Design review of an antibody Fv against a TRAM domain-containing protein

The starting design was an antibody Fv modelled across strands and loops of a TRAM domain-containing protein from Verrucomicrobiota. Every structure and outcome here was computed, and none was measured.

Target: MQRPKVDDQLTLLTDTGKAEALCAEVLDDPAVEDGIILKVLARGSFERGQQCWIEDEDGSKIGATVKGVEPKQTIDTEVTLSAVLPSE

Starting design: VH: EVQLVQSGAEVKKPGDSLKISCKGSGYTFTDYPIGWVRQKPGKGLEWMGIIDPGNSDTRYSPSSLGQVSISVDKSISTAYLQWSSLKASDTAMYYCARLYYDESLGRYSPAFGYWGQGTLVTVSS VL: QSVLTQPPSVSAAPGQKVTISCSGSNSNIAVMGASWYQQLPETAPKLLIYENDERFSGIPDRFSGSKSGTSATLGITGLQTGDEADYYCGTYDVRKEVHVFGTGTKVTVL

Predicted complex (target, then binder):
């Protein structure tokens, strides 16, 4: 999976289902080789520590951990994820 | 039966104040956000803002922010749209609409399932 | 700019099918899905479709919806003279934090 860009459409895959998400921010994680921190805007319920997959529009997947959950409005939530991009 | 009943038509002059109402019945008023939608003569639908009656959390469109006020009175299950000083460009039909809760998905949908009959506001000199 | 673009008008003979497109973006249609409304002359809008393809209560199955990427489509089969109306798509834009309606499509039955 390539590094996500701001405004990319992503899918979060959890034990309970799928959630469509908009990539709002992408940062490097300086403590982790090839690590990234993502902020996404999504629908659904998420918990800190939850494991999920991030799927891009090509169907490529990476594993991620929910690091933060901030409700935005009645119908959307900001989710902070940590993930490690695969090497070439 | 879910119903949204709006106050009657208004004929006003520029500079007048106005408060129009939308009374909800047949459901728990505080459980569903109420939006206001404007339709100017011959034009399409324009979302103006929305209020969560449970906590009074209110959001406005950029064009409505600072121009109108949205409020509720929970004791009478009523939402309001209010102007302190009307303009001729405020001539429009105004609808209230209730956000839809999808029971099968257990979440609010970004859709308005129930609509009031509309309140025509005419502002002319 | 949150704009949902629809064709201004479509027309067909009774019994035919029409489709109406709604063009949005990643921050709205793609993430939040689409809803569709019918507005008959001199009446309030009525919800037809929510969550892209779910019919609202009482809506006949002649009305259907779909989403592909950033675009949504309303289909009306078995077109009737009572279907002459304005049709609007709707969504929520997560970046701008606004509800948005489409530009509207007038359906004419020939």
């Amino acid at each position: 999976m390539q590094r996500p860009k701001v405004d990319d459409q992503l899918t979060l895959l959890t034990d309970t289902g799928k959630a469509e998400a908009l990539c709002a921010e992408v940062l490097d994680d300086p403590a982790v080789e090839d690590g990234i921190i993502l902020k996404v805007l999504a629908r659904g319920s998420f918990e800190r520590g939850q494991q999920c997959w991030i799927e891009d529009e090509d169907g490529s997947k990476i594993g991620a951990t929910v690091k933060g959950v901030e409700p935005k409005q009645t119908i959307d939530t900001e989710v902070t994820l940590s993930a490690v991009l695969p090497s070439e | 039966e879910v119903q949204l009943v709006q106050s009657g038509a208004e004929v006003k002059k520029p500079g007048d104040s106005l408060k129009i109402s939308c009374k909800g019945s047949g459901y728990t008023f505080t459980d569903y956000p109420i939006g206001w939608v404007r339709q100017k003569p011959g034009k399409g639908l324009e979302w103006m803002g929305i209020i969560d009656p449970g906590n009074s959390d209110t959001r406005y469109s950029p064009s409505s922010l600072g121009q109108v006020s949205i409020s509720v009175d929970k004791s009478i299950s009523t939402a309001y749209l209010q102007w302190s000083s009307l303009k001729a460009s405020d001539t429009a039909m105004y609808y209230c609409a209730r956000l839809y809760y999808d029971e099968s998905l257990g979440r609010y949908s970004p859709a308005f399932g129930y609509w009031g009959q509309g309140t025509l506001v005419t502002v002319s000199s | 700019q949150s704009v949902l673009t629809q064709p201004p008008s479509v027309s067909a003979a009774p019994g035919q099918k029409v489709t109406i497109s709604c063009s949005g973006s990643n921050s709205n249609i793609a993430v939040m899905g689409a809803s569709w409304y019918q507005q008959l002359p001199e009446t309030a809008p009525k919800l037809l479709i929510y969550e892209n393809d779910e019919r609202f209560s009482g809506i006949p199955d002649r009305f259907s919806g779909s989403k592909s990427g950033t675009s949504a489509t309303l289909g009306i089969t078995g077109l009737q003279t009572g279907d002459e109306a304005d049709y609007y798509c709707g969504t929520y834009d997560v970046r701008k934090e606004v509800h948005v309606f489409g530009t509207g499509t007038k359906v004419t039955v020939l």

Numbering runs sequentially along each chain, and residues without a chain label are the target's. The light chain covered E20, A21, L22 and L41 and formed salt bridges with D7, R43 and K72. The heavy chain met the loops at R43, Q73 and T74.

1. Heavy-chain R107→Y replaced an arginine lying against R43, and light-chain R95→K one paired with D7. The mutations were predicted to be helpful, and this design became the incumbent. The tyrosine rested on R43 and G44, while the lysine kept the salt bridge. Relief of charge repulsion may have contributed.

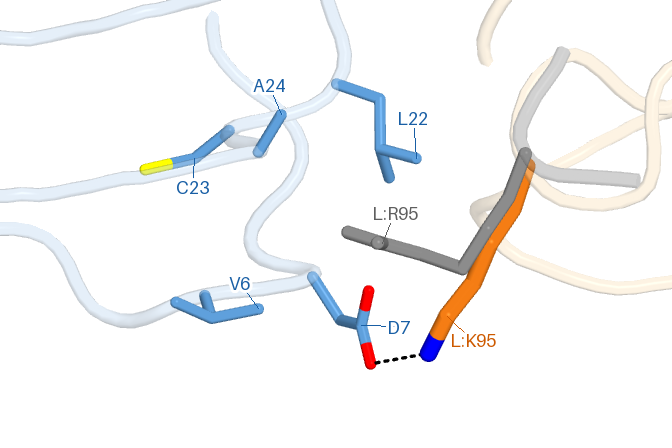
Light-chain R95→K near D7 and L22, with the old side chain gray, the new one orange and target residues blue. Throughout, dashed lines are the polar contacts of just the one model drawn; the discussion ignores those that don't recur across predictions.

2. Heavy-chain D52→F changed a residue grazing T74, and light-chain M32→F one that touched R43 and I75, with a backbone hydrogen bond to R43. This was expected to hurt, so the incumbent stayed. The rings reached Q73 and D76 respectively, but heavy-chain L99 left I75 and heavy-chain Y108 left T74, perhaps outweighing the gains.

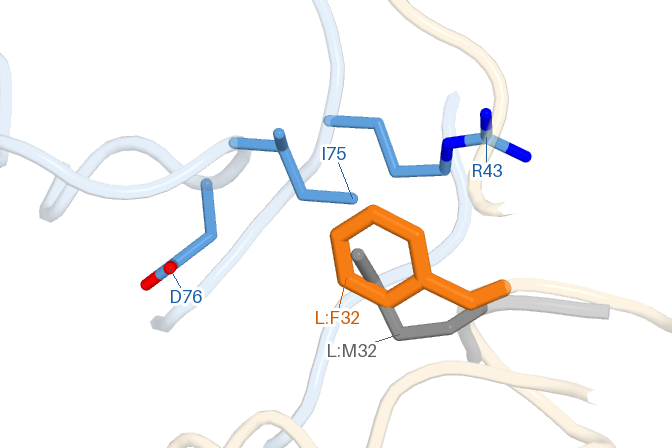
Light-chain M32→F beside R43, I75 and D76.

3. Light-chain M32→F, at R43 and I75, was paired with heavy-chain Y108→F, which removed the hydroxyl from a ring touching T74. The pair was predicted to be very harmful and was dropped. Light-chain F32 lacked the backbone bond to R43, and light-chain E97 neared the similarly charged D76; either could have been costly.

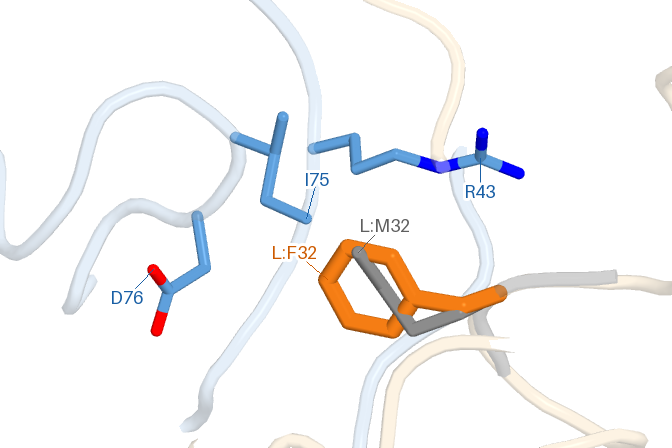
Light-chain M32→F with R43, I75 and D76.

4. Heavy-chain Y107→S removed the ring over R43 and G44, while light-chain N26→D charged a residue hydrogen-bonded to the D7 backbone. Expected to hurt badly, both were discarded. The serine only brushed R43, and the aspartate lost the bond and sat near E57, suggesting lost packing compounded by repulsion.

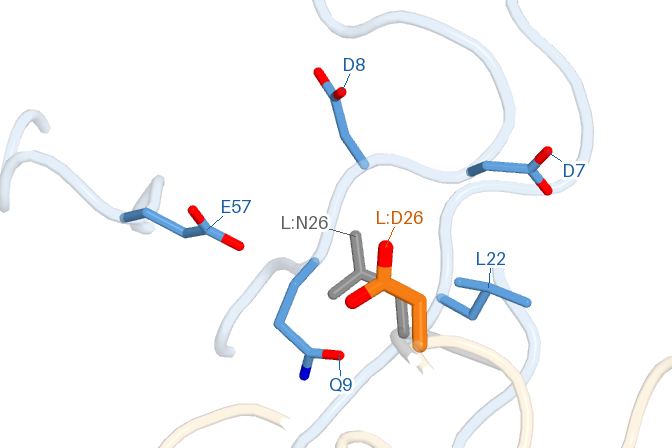
Light-chain N26→D near D7, D8 and E57.

5. Light-chain N26→F replaced the same partner of D7, and light-chain A30→K lengthened a residue touching Q9. The incumbent stood, as the changes were predicted to be very harmful. The phenylalanine spread over Q9, E20, A21 and L22, and the lysine met E20. Light-chain V31 lost A21 and L22, so the ring may have displaced useful packing besides forfeiting a hydrogen bond.

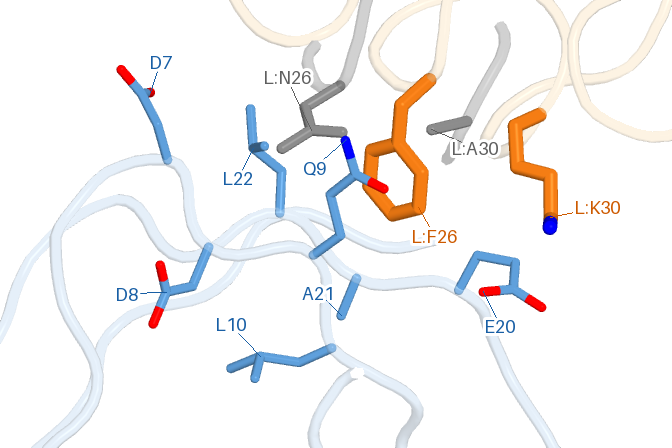
Light-chain N26→F and A30→K among Q9, E20, A21 and L22.

6. Heavy-chain Y107→G and Y108→K removed rings from R43, G44 and T74. Light-chain Y92→T and H99→M replaced a close and a marginal neighbor of I75. The set was expected to hurt greatly and was rejected. The threonine retained I75 and the lysine made a backbone bond to R43, but light-chain M32 lost its own and the glycine hardly reached R43. Stripping away aromatic surface was a plausible cause.

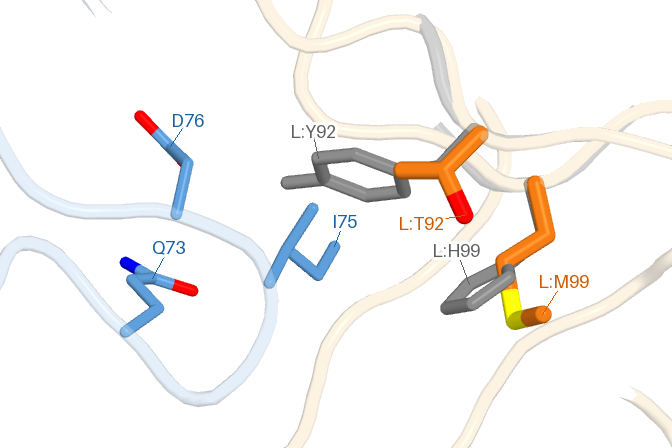
Light-chain Y92→T and H99→M by Q73, I75 and D76.

7. Heavy-chain Y108→H altered a T74 contact. Light-chain N26→S, V31→L and H99→Y altered, respectively, the D7 bond, packing from E20 to L22, and a faint I75 contact. Together they were predicted to be very harmful, and none was kept. The tyrosine settled on I75, but the histidine made only glancing contacts, the serine traded D7 for Q9, and the leucine traded L22 for L41. The fit along the strands probably suffered.

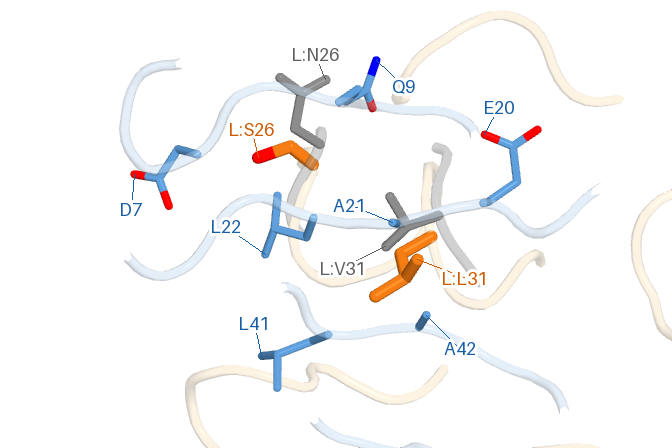
Light-chain V31→L and N26→S near D7, Q9, L22 and L41.

8. Heavy-chain R59→L and Y108→R changed residues skimming Q73 and touching T74. Light-chain V31→R and E51→G replaced the valine on the strands and the salt-bridge partner of R43. These were expected to hurt severely and were abandoned. The binder could not be placed reliably, so no contacts explain this, although adding arginines while removing an acid near R43 was plausibly unfavorable.

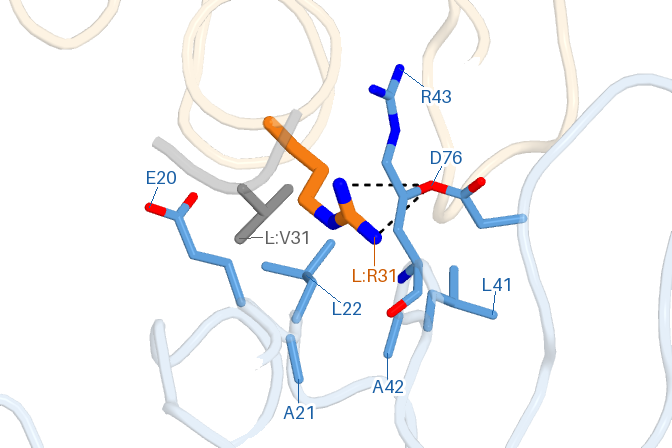
Light-chain V31→R with E20, A21, L22 and R43.

9. Heavy-chain Y108→F and light-chain Y92→R replaced tyrosines on T74 and I75. The pair was predicted to be harmless but no real gain, leaving the incumbent in place. Both contacts survived, and the arginine added a hydrogen bond to Q73 and a salt bridge to D76. The cost of taking a charge out of water may have offset those bonds.

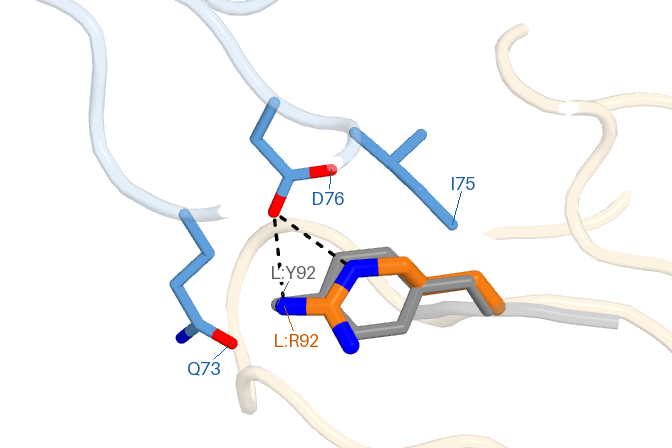
Light-chain Y92→R beside Q73, I75 and D76.

10. Heavy-chain L99→R put a charge at an I75 contact, and heavy-chain Y107→F took the hydroxyl from the ring on R43 and G44. They were expected to hurt greatly and went no further. The arginine still touched I75, while the phenylalanine held R43 but lost G44. Either that loss or a charge against hydrophobic I75 could have been responsible.

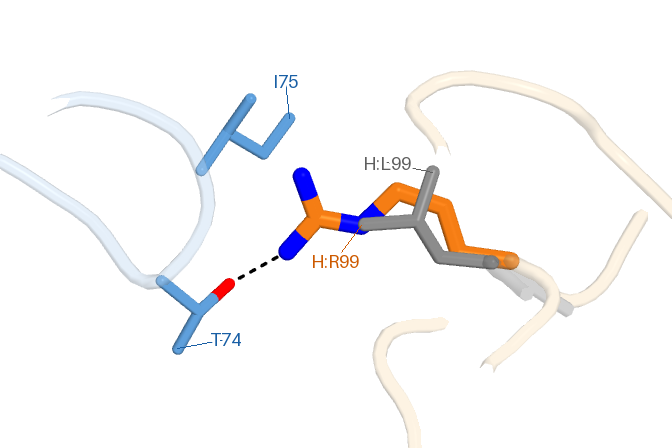
Heavy-chain L99→R next to T74 and I75.

11. Heavy-chain D52→F, near T74, and light-chain M32→F, on R43 and I75, were joined by light-chain F56→L, outside the interface, and light-chain K95→R, at the D7 salt bridge. The combination was predicted to be very harmful and was set aside. The rings met T74 and D76 respectively, and the arginine kept D7 and added L22. Heavy-chain Y108 lost T74, but the contacts hardly explain so large a decline.

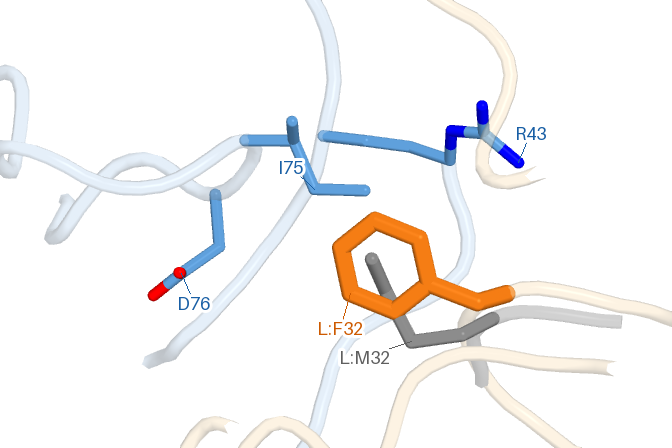
Light-chain M32→F against R43, I75 and D76.

12. Light-chain V94→A shortened a residue touching L22, L41 and D76, and light-chain K96→R changed one without lasting target contact. This pair was expected to help and entered the incumbent. The alanine retained only L41, and the arginine stayed free. Light-chain H99 gained I75 and light-chain M32 shifted from I75 to D76, so the smaller side chain may have let neighboring loops resettle.

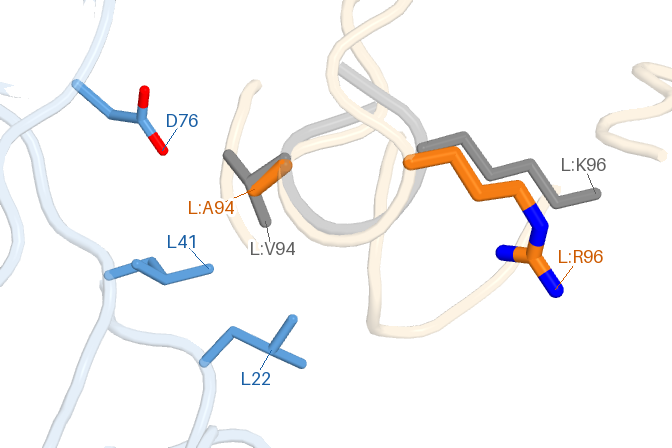
Light-chain V94→A and K96→R with L22, L41 and D76.

13. Heavy-chain R59→Y and Y107→K changed a faint Q73 contact and the ring on R43 and G44. Light-chain S27→L and Y92→E changed contacts with L22 and I75. Predicted to be very harmful, the set was discarded. The lysine moved to I75 and T77, the glutamate lay near D76, and light-chain A94 lost L41. Placing like charges by R43 and D76 was a likely problem.

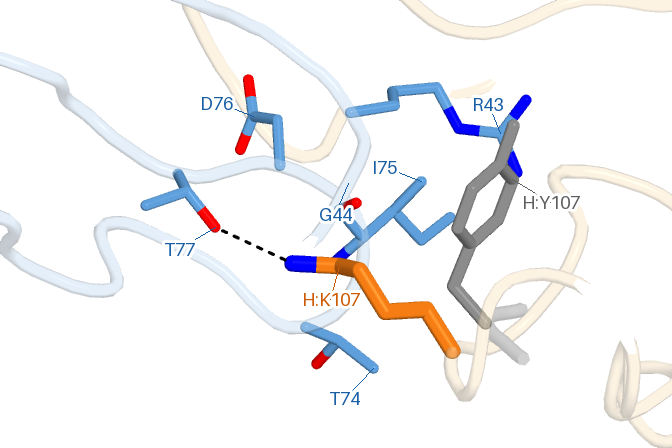
Heavy-chain Y107→K among R43, G44, I75 and T77.

14. Heavy-chain D52→F and Y108→F changed a marginal and a firmer T74 contact, alongside heavy-chain T58→N, off the interface, and light-chain M32→F, on R43 and D76. The mutations were predicted to be helpful, giving a new incumbent. Heavy-chain F52 rested on T74, heavy-chain F108 met I75 and made a backbone bond to R43, and light-chain F32 kept the methionine's contacts. Light-chain Y92 gained a hydrogen bond to D76. Pairs of these phenylalanines had fared poorly, so the benefit may have required all three, the asparagine, or the round 12 mutations.

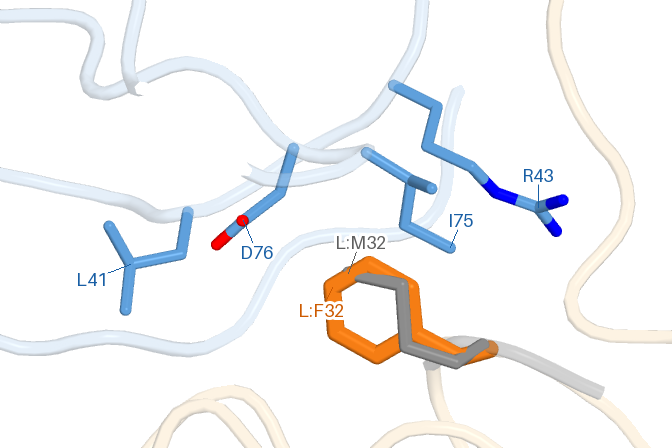
Light-chain M32→F amid L41, R43, I75 and D76.

15. Heavy-chain F52→D and Y107→R restored starting residues in place of the rings on T74 and on R43 and G44. The reversal was expected to hurt and was not adopted. The aspartate lost steady contact and the arginine again faced R43, consistent with weaker packing and renewed repulsion.

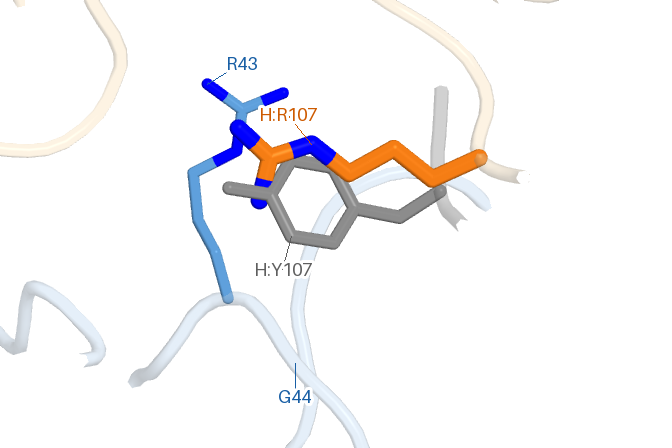
Heavy-chain Y107→R beside R43 and G44.

16. Heavy-chain F52→D and Y107→R were repeated with heavy-chain F108→W, at R43 and I75, and light-chain F32→M, at R43 and D76. The set was predicted to be harmful, and the incumbent remained. The tryptophan exchanged I75 for T74, while the methionine preserved its position's contacts. The liabilities seen in round 15 recurred and may account for the result.

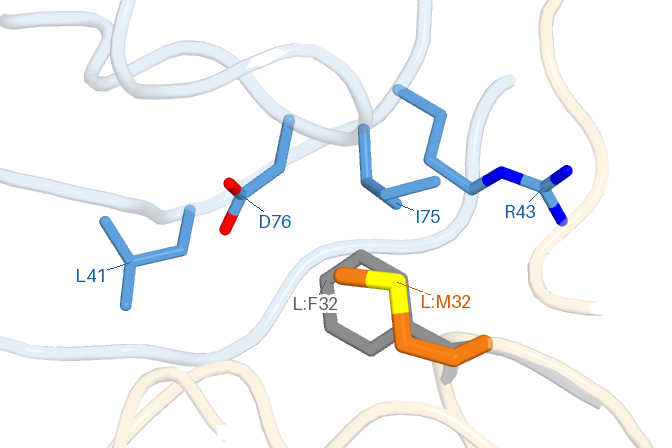
Light-chain F32→M near L41, R43, I75 and D76.

The best design came from round 14, with a confidently modelled interface and a large predicted improvement over the start. It carried heavy-chain D52→F, T58→N, R107→Y and Y108→F, and light-chain M32→F, V94→A, R95→K and K96→R.

Final design: VH: EVQLVQSGAEVKKPGDSLKISCKGSGYTFTDYPIGWVRQKPGKGLEWMGIIFPGNSDNRYSPSSLGQVSISVDKSISTAYLQWSSLKASDTAMYYCARLYYDESLGYFSPAFGYWGQGTLVTVSS VL: QSVLTQPPSVSAAPGQKVTISCSGSNSNIAVFGASWYQQLPETAPKLLIYENDERFSGIPDRFSGSKSGTSATLGITGLQTGDEADYYCGTYDAKREVHVFGTGTKVTVL

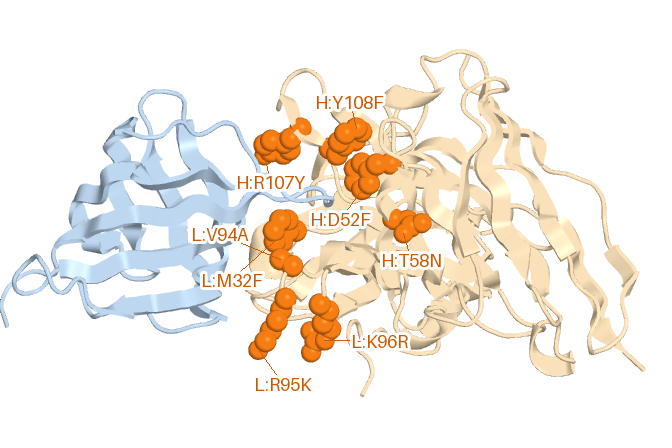
The final complex, with the target pale blue, the binder pale orange and side chains differing from the start as orange spheres.

On the target's loops, the predictions favored aromatic cover: heavy-chain Y107 over R43 and G44, heavy-chain F52 and F108 on T74 and I75, and light-chain F32 and Y92 around D76. On the strands they favored compact side chains, with light-chain N26 bonding to the D7 backbone, light-chain V31 over E20 to L22, and light-chain A94 on L41. Light-chain E51, K95 and E97 supplied opposite charges for R43, D7 and K72.

They disfavored designs with positive charge at heavy-chain 99 or 107, acids at light-chain 26 or 92, or extra bulk at light-chain 26, 30 or 31. No mutation was tested alone, so these preferences are inferences, and the three phenylalanines were favored only together, in the final background.